The target was RsfS, a ribosomal silencing factor from the Cyanobacteriota/Melainabacteria group. Its binding site combined aromatic and aliphatic side chains on helices, a mostly hydrophobic strand surface bearing an aspartate, and neighbouring loops.

Target sequence: MRTKVSTEKIVEAVIAAAEAKQAVDLVMVDVRKNSAVTDYIVICSGESTPQIRAIEKAVDDELRKKNIKQFRWEGVTGSGWVILDLGSIVVHVMDESERKYYNLEGLWGKDAIIYHY

Starting antibody Fv: VH: QVQLQQSGPRLVRPSQTLSLTCAISGDSITNRKYYWSWIRQSPSRGLEWLGRTYYHYGWNNDYAVSVKSRITVNPDTSRNQFTLQLNSVTPEDTALYYCARSGNFWYRLPFQGFFYWGQGTLVTVSS VL: QSALTQPASVSGSPGQSITISCTGTSSDVGYGYFVNWYQQHPDKAPKVLLYENSKRPSGVSSRFSGSKSGNTASLTISGLQAEDQADYHCSSLDDSLRDVFGGGTKLTVL

Folding the sequences together gives this model.
């Protein structure tokens, strides 16, 4: 562990932020054994555009508290799928229909540990 | 608009190294949403994916098992391009070579497939 | 010796429907990795025809449709036209996340 914020502490903050906004089916996929690209993938759903926006804002606020200021959500909140790429952590916030169709947990969770919150 | 422009020699002698370059316009080779691949095509093997390079916390490579002992794919960020080097070629390496971009499996999705292809370079390995 | 099996050729008359199969294993196509389809006319690079098993890029006719069941993906071309005469390739990921292609199918329009 370093004197700066660890990846694991950032993941914990993202999870807490999403939980505080009532994110649905919140999971974290630990892909460290399966991927050279990222360490953790966080996936959750919102039931409405306002809830997805609230999740985005809660995550933004937690990242800024940890002095993480250079990040950008990709996608349009009203489109039902937005992504935040923090390098070692990738966050997906999806409406339930997009979540079901893509089955990201199944695809990325092969031989991975999946944590449910 | 993304375009991939290939260059390199069309004739290579057996035992030499095949080298091709793919120049990228309309995107950056460091765009971590994408893989940058080399694919070849021959009548006997059809389309054959050879390998890729991509950027995410440094440079990464994946290579097809069939060529991994002979292949190197190198990025060049200053020229926004990537190269194929295939060592110790034989006449069986004669093929039409393409560069192509595809989606990163771990980021947004490899689901986009190979939407952008270079123009192709027919490389003949013959003495 | 492709990783995915396609018929070498298929044929049909204008107006008919034809189907091209792409068969993998339970570790790739059957596991759930998406299948993409490419159309390739002579002397041209392949062009994405379908992605994510069945989605059409902008500009691809609704005459092209795709499905997947078990270890096999299928491309169906309805209302066959002369310009559909081309080579058709499928692709997916293998169990090591490398890209793999089918052997290709030559479609002849009679």
């Amino acid at each position: 562990m370093r004197t700066k914020v660890s990846t694991e502490k950032i993941v914990e903050a993202v999870i807490a932020a999403a939980e505080a906004k009532q994110a649905v089916d919140l999971v974290m996929v630990d892909v460290r054994k399966n991927s050279a690209v990222t360490d953790y993938i966080v996936i959750c759903s919102g039931e409405s555009t306002p809830q997805i926006r609230a999740i985005e804002k809660a995550v933004d606020d937690e990242l800024r508290k940890k002095n993480i200021k250079q990040f950008r959500w990709e996608g349009v909140t009203g489109s039902g799928w937005v992504i935040l790429d923090l390098g070692s952590i990738v966050v997906h916030v999806m409406d339930e229909s997009e979540r079901k169709y893509y089955n990201l947990e199944g695809l990325w969770g092969k031989d991975a540990i999946i944590y449910h919150y | 608009q993304v375009q991939l422009q290939q260059s390199g020699p069309r004739l290579v002698r057996p035992s030499q190294t095949l080298s091709l370059t793919c120049a990228i316009s309309g995107d950056s080779i460091t765009n971590r949403k994408y893989y940058w691949s080399w694919i070849r095509q021959s009548p006997s093997r059809g389309l054959e994916w050879l390998g890729r390079t991509y950027y995410h916390y440094g440079w990464n490579n994946d290579y097809a098992v069939s060529v991994k002992s002979r292949i190197t794919v190198n990025p060049d960020t200053s020229r926004n391009q990537f190269t194929l080097q295939l060592n110790s070629v034989t006449p069986e390496d004669t093929a039409l070579y393409y560069c192509a971009r595809s989606g990163n499996f771990w980021y947004r999705l490899p689901f986009q497939g190979f939407f952008y292809w270079g123009q192709g370079t027919l490389v003949t390995v013959s003495s | 010796q492709s990783a995915l099996t396609q018929p070498a050729s298929v044929s049909g008359s204008p107006g008919q429907s034809i189907t091209i199969s792409c068969t993998g294993t339970s570790s790739d196509v059957g596991y759930g990795y998406f299948v993409n389809w490419y159309q390739q006319h002579p002397d041209k690079a392949p062009k994405v025809l379908l992605y994510e098993n069945s989605k059409r890029p902008s500009g691809v006719s609704s005459r092209f449709s795709g499905s997947k069941s078990g270890n096999t993906a299928s491309l169906t071309i309805s209302g066959l036209q002369a310009e559909d005469q081309a080579d058709y390739h499928c692709s997916s990921l293998d169990d090591s996340l490398r890209d793999v292609f089918g052997g290709g199918t030559k479609l002849t329009v009679l």

The structures and binding effects described here, however plausible, were computed rather than measured. Antibody residues are labelled heavy or light and numbered sequentially along each chain. Each trial was compared with the parent sequence, meaning the best design up to that point.

## Trial 1: Light 55

For light K55->V, the predicted outcome was a loss of affinity. In CDR-L2, the lysine had rested against target Y101 and hydrogen-bonded to target Y102. Valine lacks both the reach and the donor group, which probably explained the loss, although the variant could not be placed reliably on the target. The parent sequence was kept.

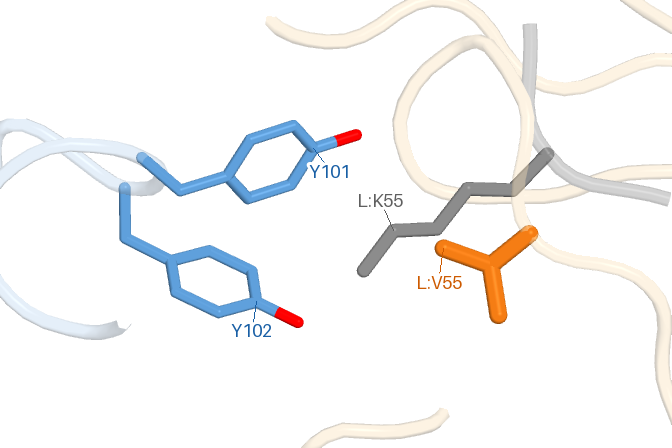
Light K55->V beside target Y101 and Y102, with the old side chain in gray, the new one in orange and target residues in blue. Dashes in these pictures mark polar contacts in a single prediction; the text goes by what most predictions agree on, which may be fewer bonds.

## Trial 2: Heavy 56 and light 33

The mutant with heavy H56->E and light Y33->E looked like a large step backward in predicted binding and was dropped. The histidine had touched target V37 and hydrogen-bonded to its backbone, while the tyrosine had covered target L107. No dependable complex emerged, but carboxylates would plausibly be costly beside these hydrophobic residues.

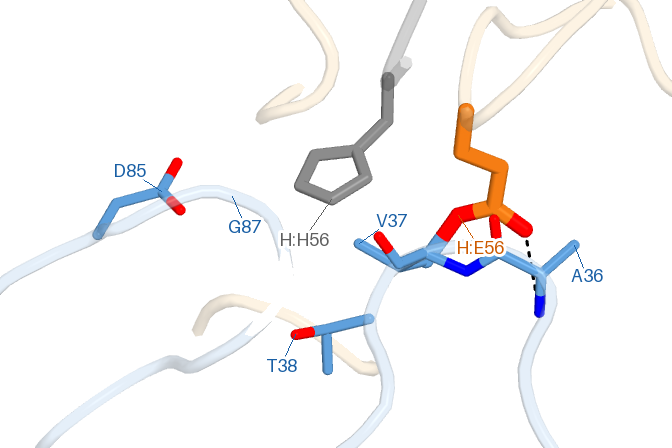
Heavy H56->E with target A36, V37, T38, D85 and G87.

## Trial 3: Heavy 54 and 108

The predicted effect of heavy Y54->R with heavy R108->Y was detrimental, so neither was retained. The tyrosine had lain against target V37, and the arginine against target I83. The variant's binding geometry was uncertain. A charge beside valine, or a rigid ring replacing a flexible chain, could each have been responsible.

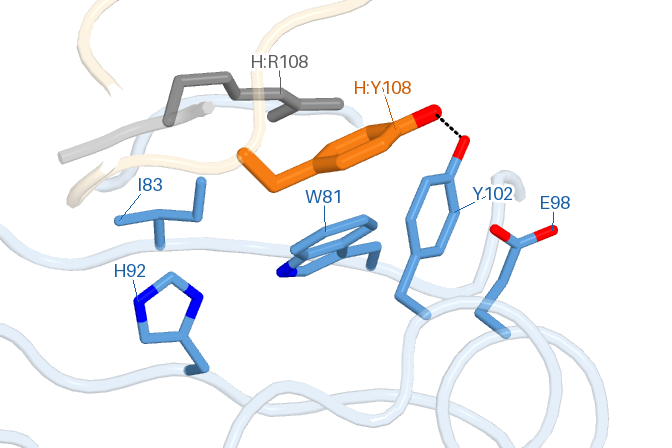
Heavy R108->Y with target W81, I83, H92, E98 and Y102.

## Trial 4: Heavy 105 and light 34

For heavy F105->W with light F34->W, the prediction was a large loss of affinity, leaving the parent sequence in place. Heavy F105 had contacted target L107 and W108, with a hydrogen bond from its backbone to the latter. Light F34 had met target Y102. One or both indoles may have been too bulky for this helical surface, though no reliable pose was available to confirm it.

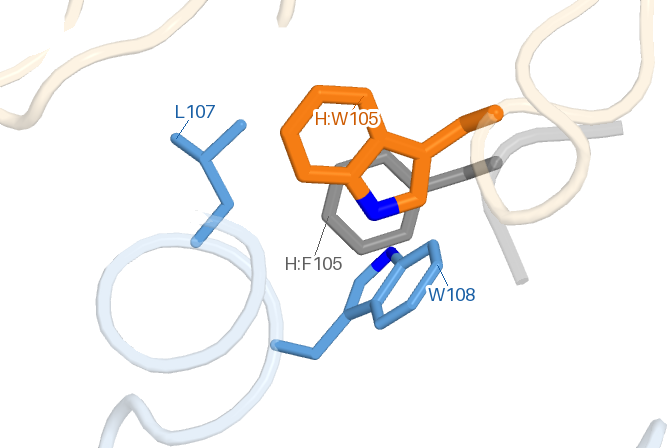
Heavy F105->W laid onto the parent sequence's pose, beside target L107 and W108.

## Trial 5: Heavy 57 and 109

The mutant with heavy Y57->F and heavy L109->I looked about equal to the parent sequence in predicted binding and did not replace it. Phenylalanine lost the tyrosine's hydrogen bond to the backbone of target L86 but lay along target D85, L86 and G87. Isoleucine gave up the leucine's contacts with target Y102 and L104, and heavy H56 lost its bond to the target V37 backbone. Either these interactions mattered little or the broader ring contact offset their loss.

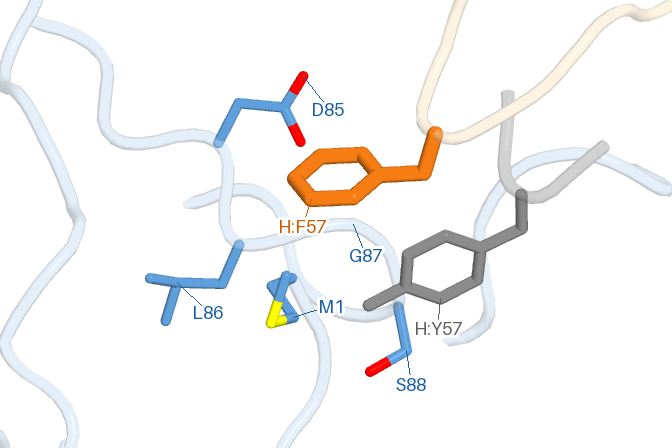
Heavy Y57->F with target D85, L86, G87 and S88.

## Trial 6: Heavy 106

The effect of heavy W106->L on modelled binding was strongly favorable. This CDR-H3 tryptophan had contacted target S35, V37, I41 and W108. Leucine met target V37, T38, V90 and W108, and its backbone hydrogen-bonded to target H92.

Elsewhere, light S27 and E52 gained hydrogen bonds to target K110 and Y101, respectively, and light L97 reached target W108. The salt bridge from heavy K33 to target E74 disappeared, as did the bond from heavy F105 to target W108. The smaller side chain may have let the whole interface settle differently. This variant became the parent sequence.

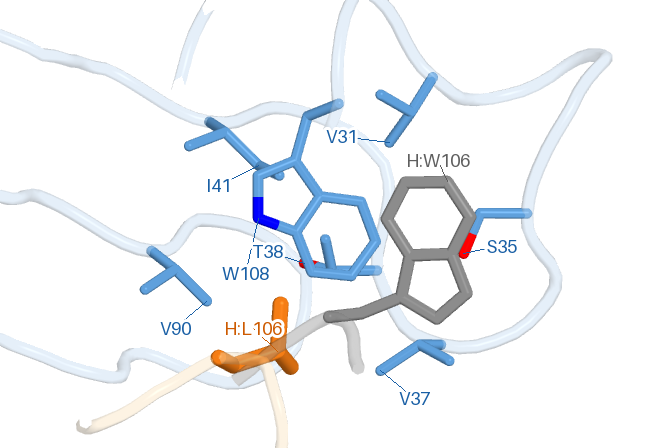
Heavy W106->L among target S35, V37, T38, I41, V90 and W108.

## Trial 7: Heavy 33, 60, 107 and 110

For heavy K33->Y, N60->L, Y107->F and P110->L together, the predicted outcome was a gain of affinity, and all four were carried forward. Heavy Y33 rested on target E74, which the lysine had by then only grazed. Heavy L60 reached target A36 and V37, whereas the asparagine had lacked a stable partner. Heavy F107 remained against target I83 and D85 but lost the tyrosine's contact with target E74 and hydrogen bond to target D85. Heavy L110 made no persistent contact, where proline had brushed target Y102. Added nonpolar packing was a plausible cause, but no single substitution could be credited.

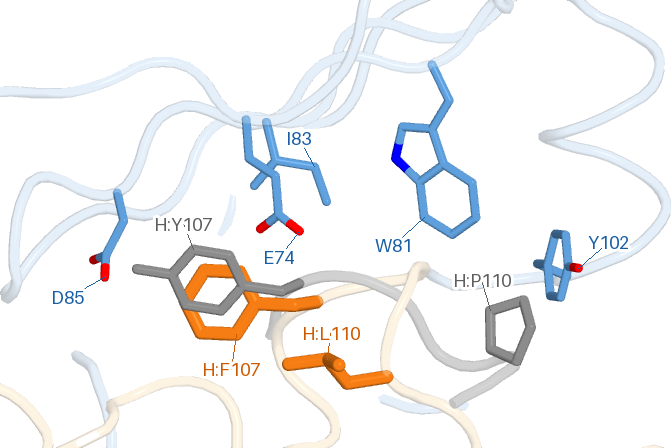
Heavy Y107->F and P110->L with target E74, W81, I83, D85 and Y102.

## Trial 8: Heavy 57 and light 27

The mutant with heavy Y57->S and light S27->Y looked like a major setback in computed affinity and was discarded. Heavy Y57 had spanned target D85, L86 and G87 and hydrogen-bonded to the backbone of the aspartate. Serine scarcely reached target G87 and S88, and heavy H56 traded packing against target D85 for T38. Light 27 kept its backbone hydrogen bond to target K110. Loss of the ring at heavy 57 seemed the likelier cause, consistent with the tolerance of phenylalanine in trial 5.

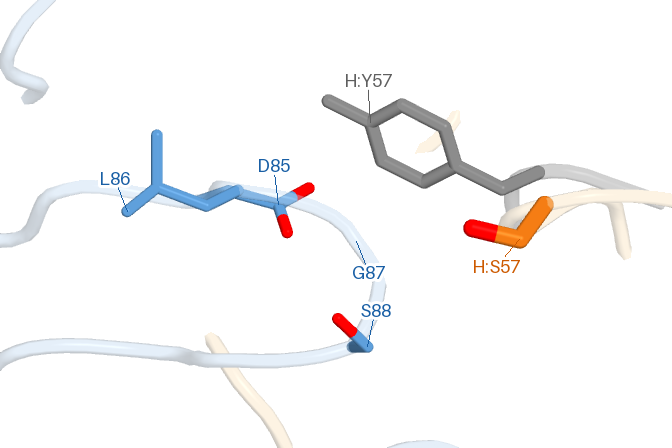
Heavy Y57->S with target D85, L86, G87 and S88.

## Trial 9: Heavy 56 and 106

The predicted effect of heavy H56->G with heavy L106->W was favorable, and both entered the parent sequence. The histidine had contacted target V37, D85 and G87, hydrogen-bonding to the first two, whereas glycine only skimmed target A36 and V37. The restored tryptophan kept the leucine's contacts with target V37 and W108, left V90, and added V31, N34 and S35.

The antibody also shifted on the target. Heavy R32 gained hydrogen bonds to the backbones of target V37 and G87, heavy Y33 left target E74 to bond with D85, and heavy Y57 lost its hold on target L86 and the D85 backbone. Since leucine had been strongly preferred in trial 6, removing the histidine may have permitted an arrangement that suited tryptophan.

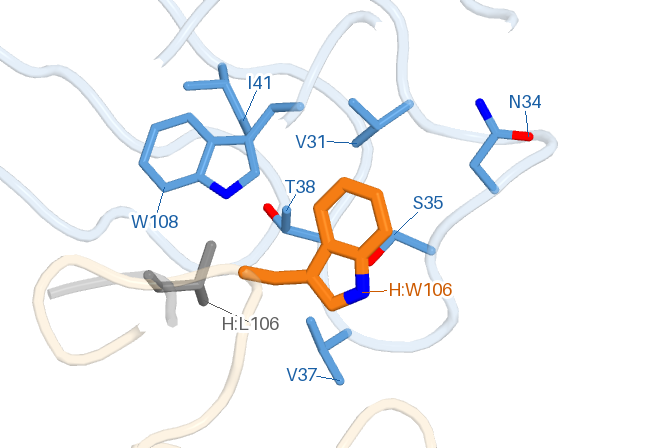
Heavy L106->W among target V31, N34, S35, V37 and W108.

## Trial 10: Heavy 32

For heavy R32->Y, the prediction was a loss of affinity, so arginine stayed. It had formed a salt bridge with target D85 as well as its bonds to the target backbone. Tyrosine lay against target D85 and hydrogen-bonded to it and to target R72, but a neutral hydroxyl apparently could not replace a charged group with several donors. Heavy L110 and F111 also lost contact with target W108 and W81, respectively.

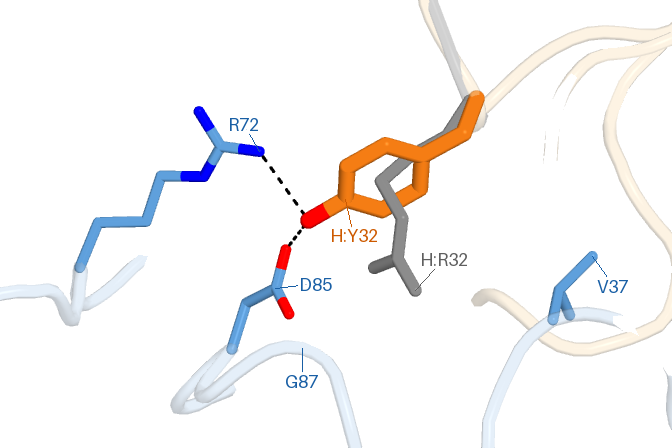
Heavy R32->Y with target V37, R72, D85 and G87.

## Trial 11: Heavy 32 and 106

The mutant with heavy R32->N and heavy W106->L looked far weaker in predicted binding and was set aside. Asparagine exchanged the salt bridge and backbone bonds for a hydrogen bond to target R72. Leucine made much the same contacts as in trial 6, giving up target V31, N34 and S35. Heavy F105, F107 and L110 each lost a hydrophobic contact. Removing arginine probably contributed, as in trial 10, but the share due to leucine could not be separated.

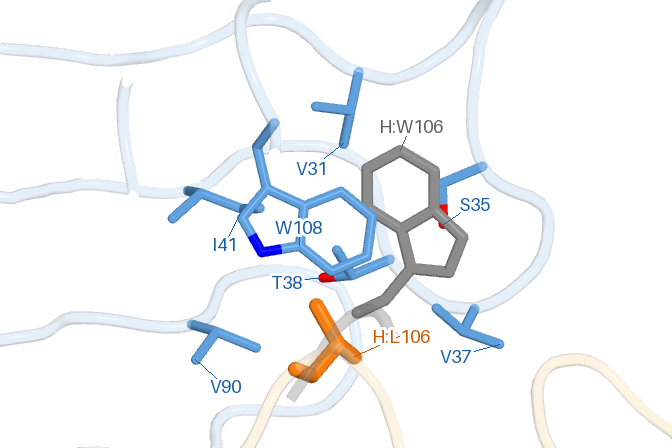
Heavy W106->L among target V31, S35, V37, T38, I41 and W108.

## Trial 12: Heavy 105 and 108

The effect of heavy F105->L with heavy R108->Q on computed binding was strongly detrimental, and the parent sequence stood. Phenylalanine had covered target L107 and W108 and bonded to the latter through its backbone, but leucine hardly reached either. Glutamine kept the arginine's contact with target W81 while leaving I83 for L104, L107 and W108. Heavy L110 and F111 lost their packing against target aromatics. New contacts nearby apparently did not compensate for this rearrangement of CDR-H3.

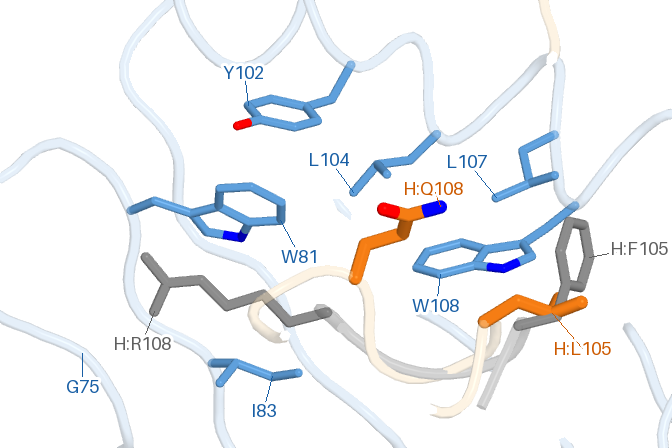
Heavy R108->Q and F105->L with target W81, I83, L104, L107 and W108.

## Trial 13: Heavy 105 and light 32

For heavy F105->L with light G32->A, the predicted outcome was a loss of affinity, and neither was kept. Leucine preserved the backbone hydrogen bond to target W108 but lost the ring's packing against target L107 and W108. The glycine had only grazed target L107, and alanine found no lasting partner. The missing ring was therefore the likelier cause, and the larger loss in trial 12 suggested an additional cost from replacing heavy R108.

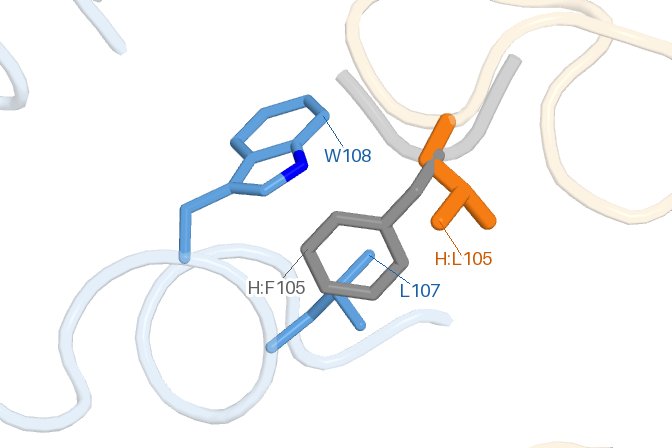
Heavy F105->L beside target L107 and W108.

## Trial 14: Heavy 107

The heavy F107->S mutant looked like a large step backward in predicted affinity and was rejected. In the shifted pose, phenylalanine had rested against target V37 and V90. Small, polar serine held no contact with the target, and heavy F111 moved from target W81 to L107. This single substitution suggested that hydrophobic cover over the two valines was important.

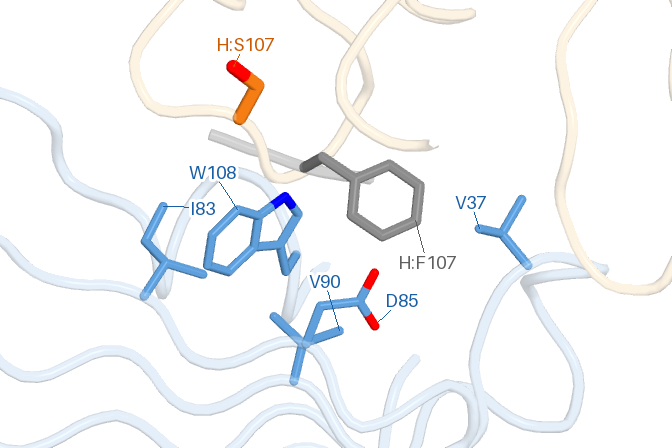
Heavy F107->S with target V37, I83, D85, V90 and W108.

## What the predictions favored

The best design was that of trial 9, with far better predicted binding than the start. It carried heavy K33->Y, H56->G, N60->L, Y107->F and P110->L, with heavy 106 back at tryptophan, and its interface was modelled with confidence.

Final sequence: VH: QVQLQQSGPRLVRPSQTLSLTCAISGDSITNRYYYWSWIRQSPSRGLEWLGRTYYGYGWLNDYAVSVKSRITVNPDTSRNQFTLQLNSVTPEDTALYYCARSGNFWFRLLFQGFFYWGQGTLVTVSS VL: QSALTQPASVSGSPGQSITISCTGTSSDVGYGYFVNWYQQHPDKAPKVLLYENSKRPSGVSSRFSGSKSGNTASLTISGLQAEDQADYHCSSLDDSLRDVFGGGTKLTVL

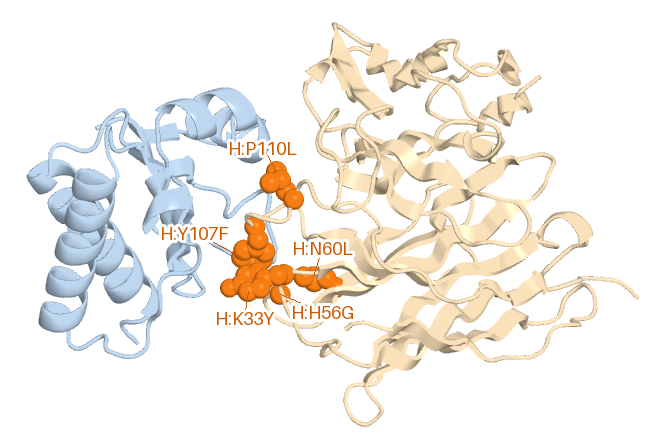
The final complex, with the target in pale blue, the antibody in pale orange and side chains that differ from the start as orange spheres.

The predictions favored a hydrophobic CDR-H3 with charged support beside it. The clearest preferences were for phenylalanine at heavy 107, over target V37 and V90, and arginine at heavy 32, pairing with target D85 and nearby backbone. Combined substitutions also supported phenylalanine at heavy 105 against target L107 and W108, arginine at heavy 108 along target W81 and I83, and an aromatic ring at heavy 57. Heavy 106 suited a hydrophobic residue whose size seemed to depend on context: leucine with heavy H56, and tryptophan in the pose adopted with heavy G56. Light Y31, Y33, F34 and E52 completed the interface around the target's helical surface.

The predictions argued against replacing contact rings with serine, placing new charges beside target V37 or L107, enlarging heavy F105 and light F34 together, and exchanging heavy R32 or light K55 for the neutral residues tried.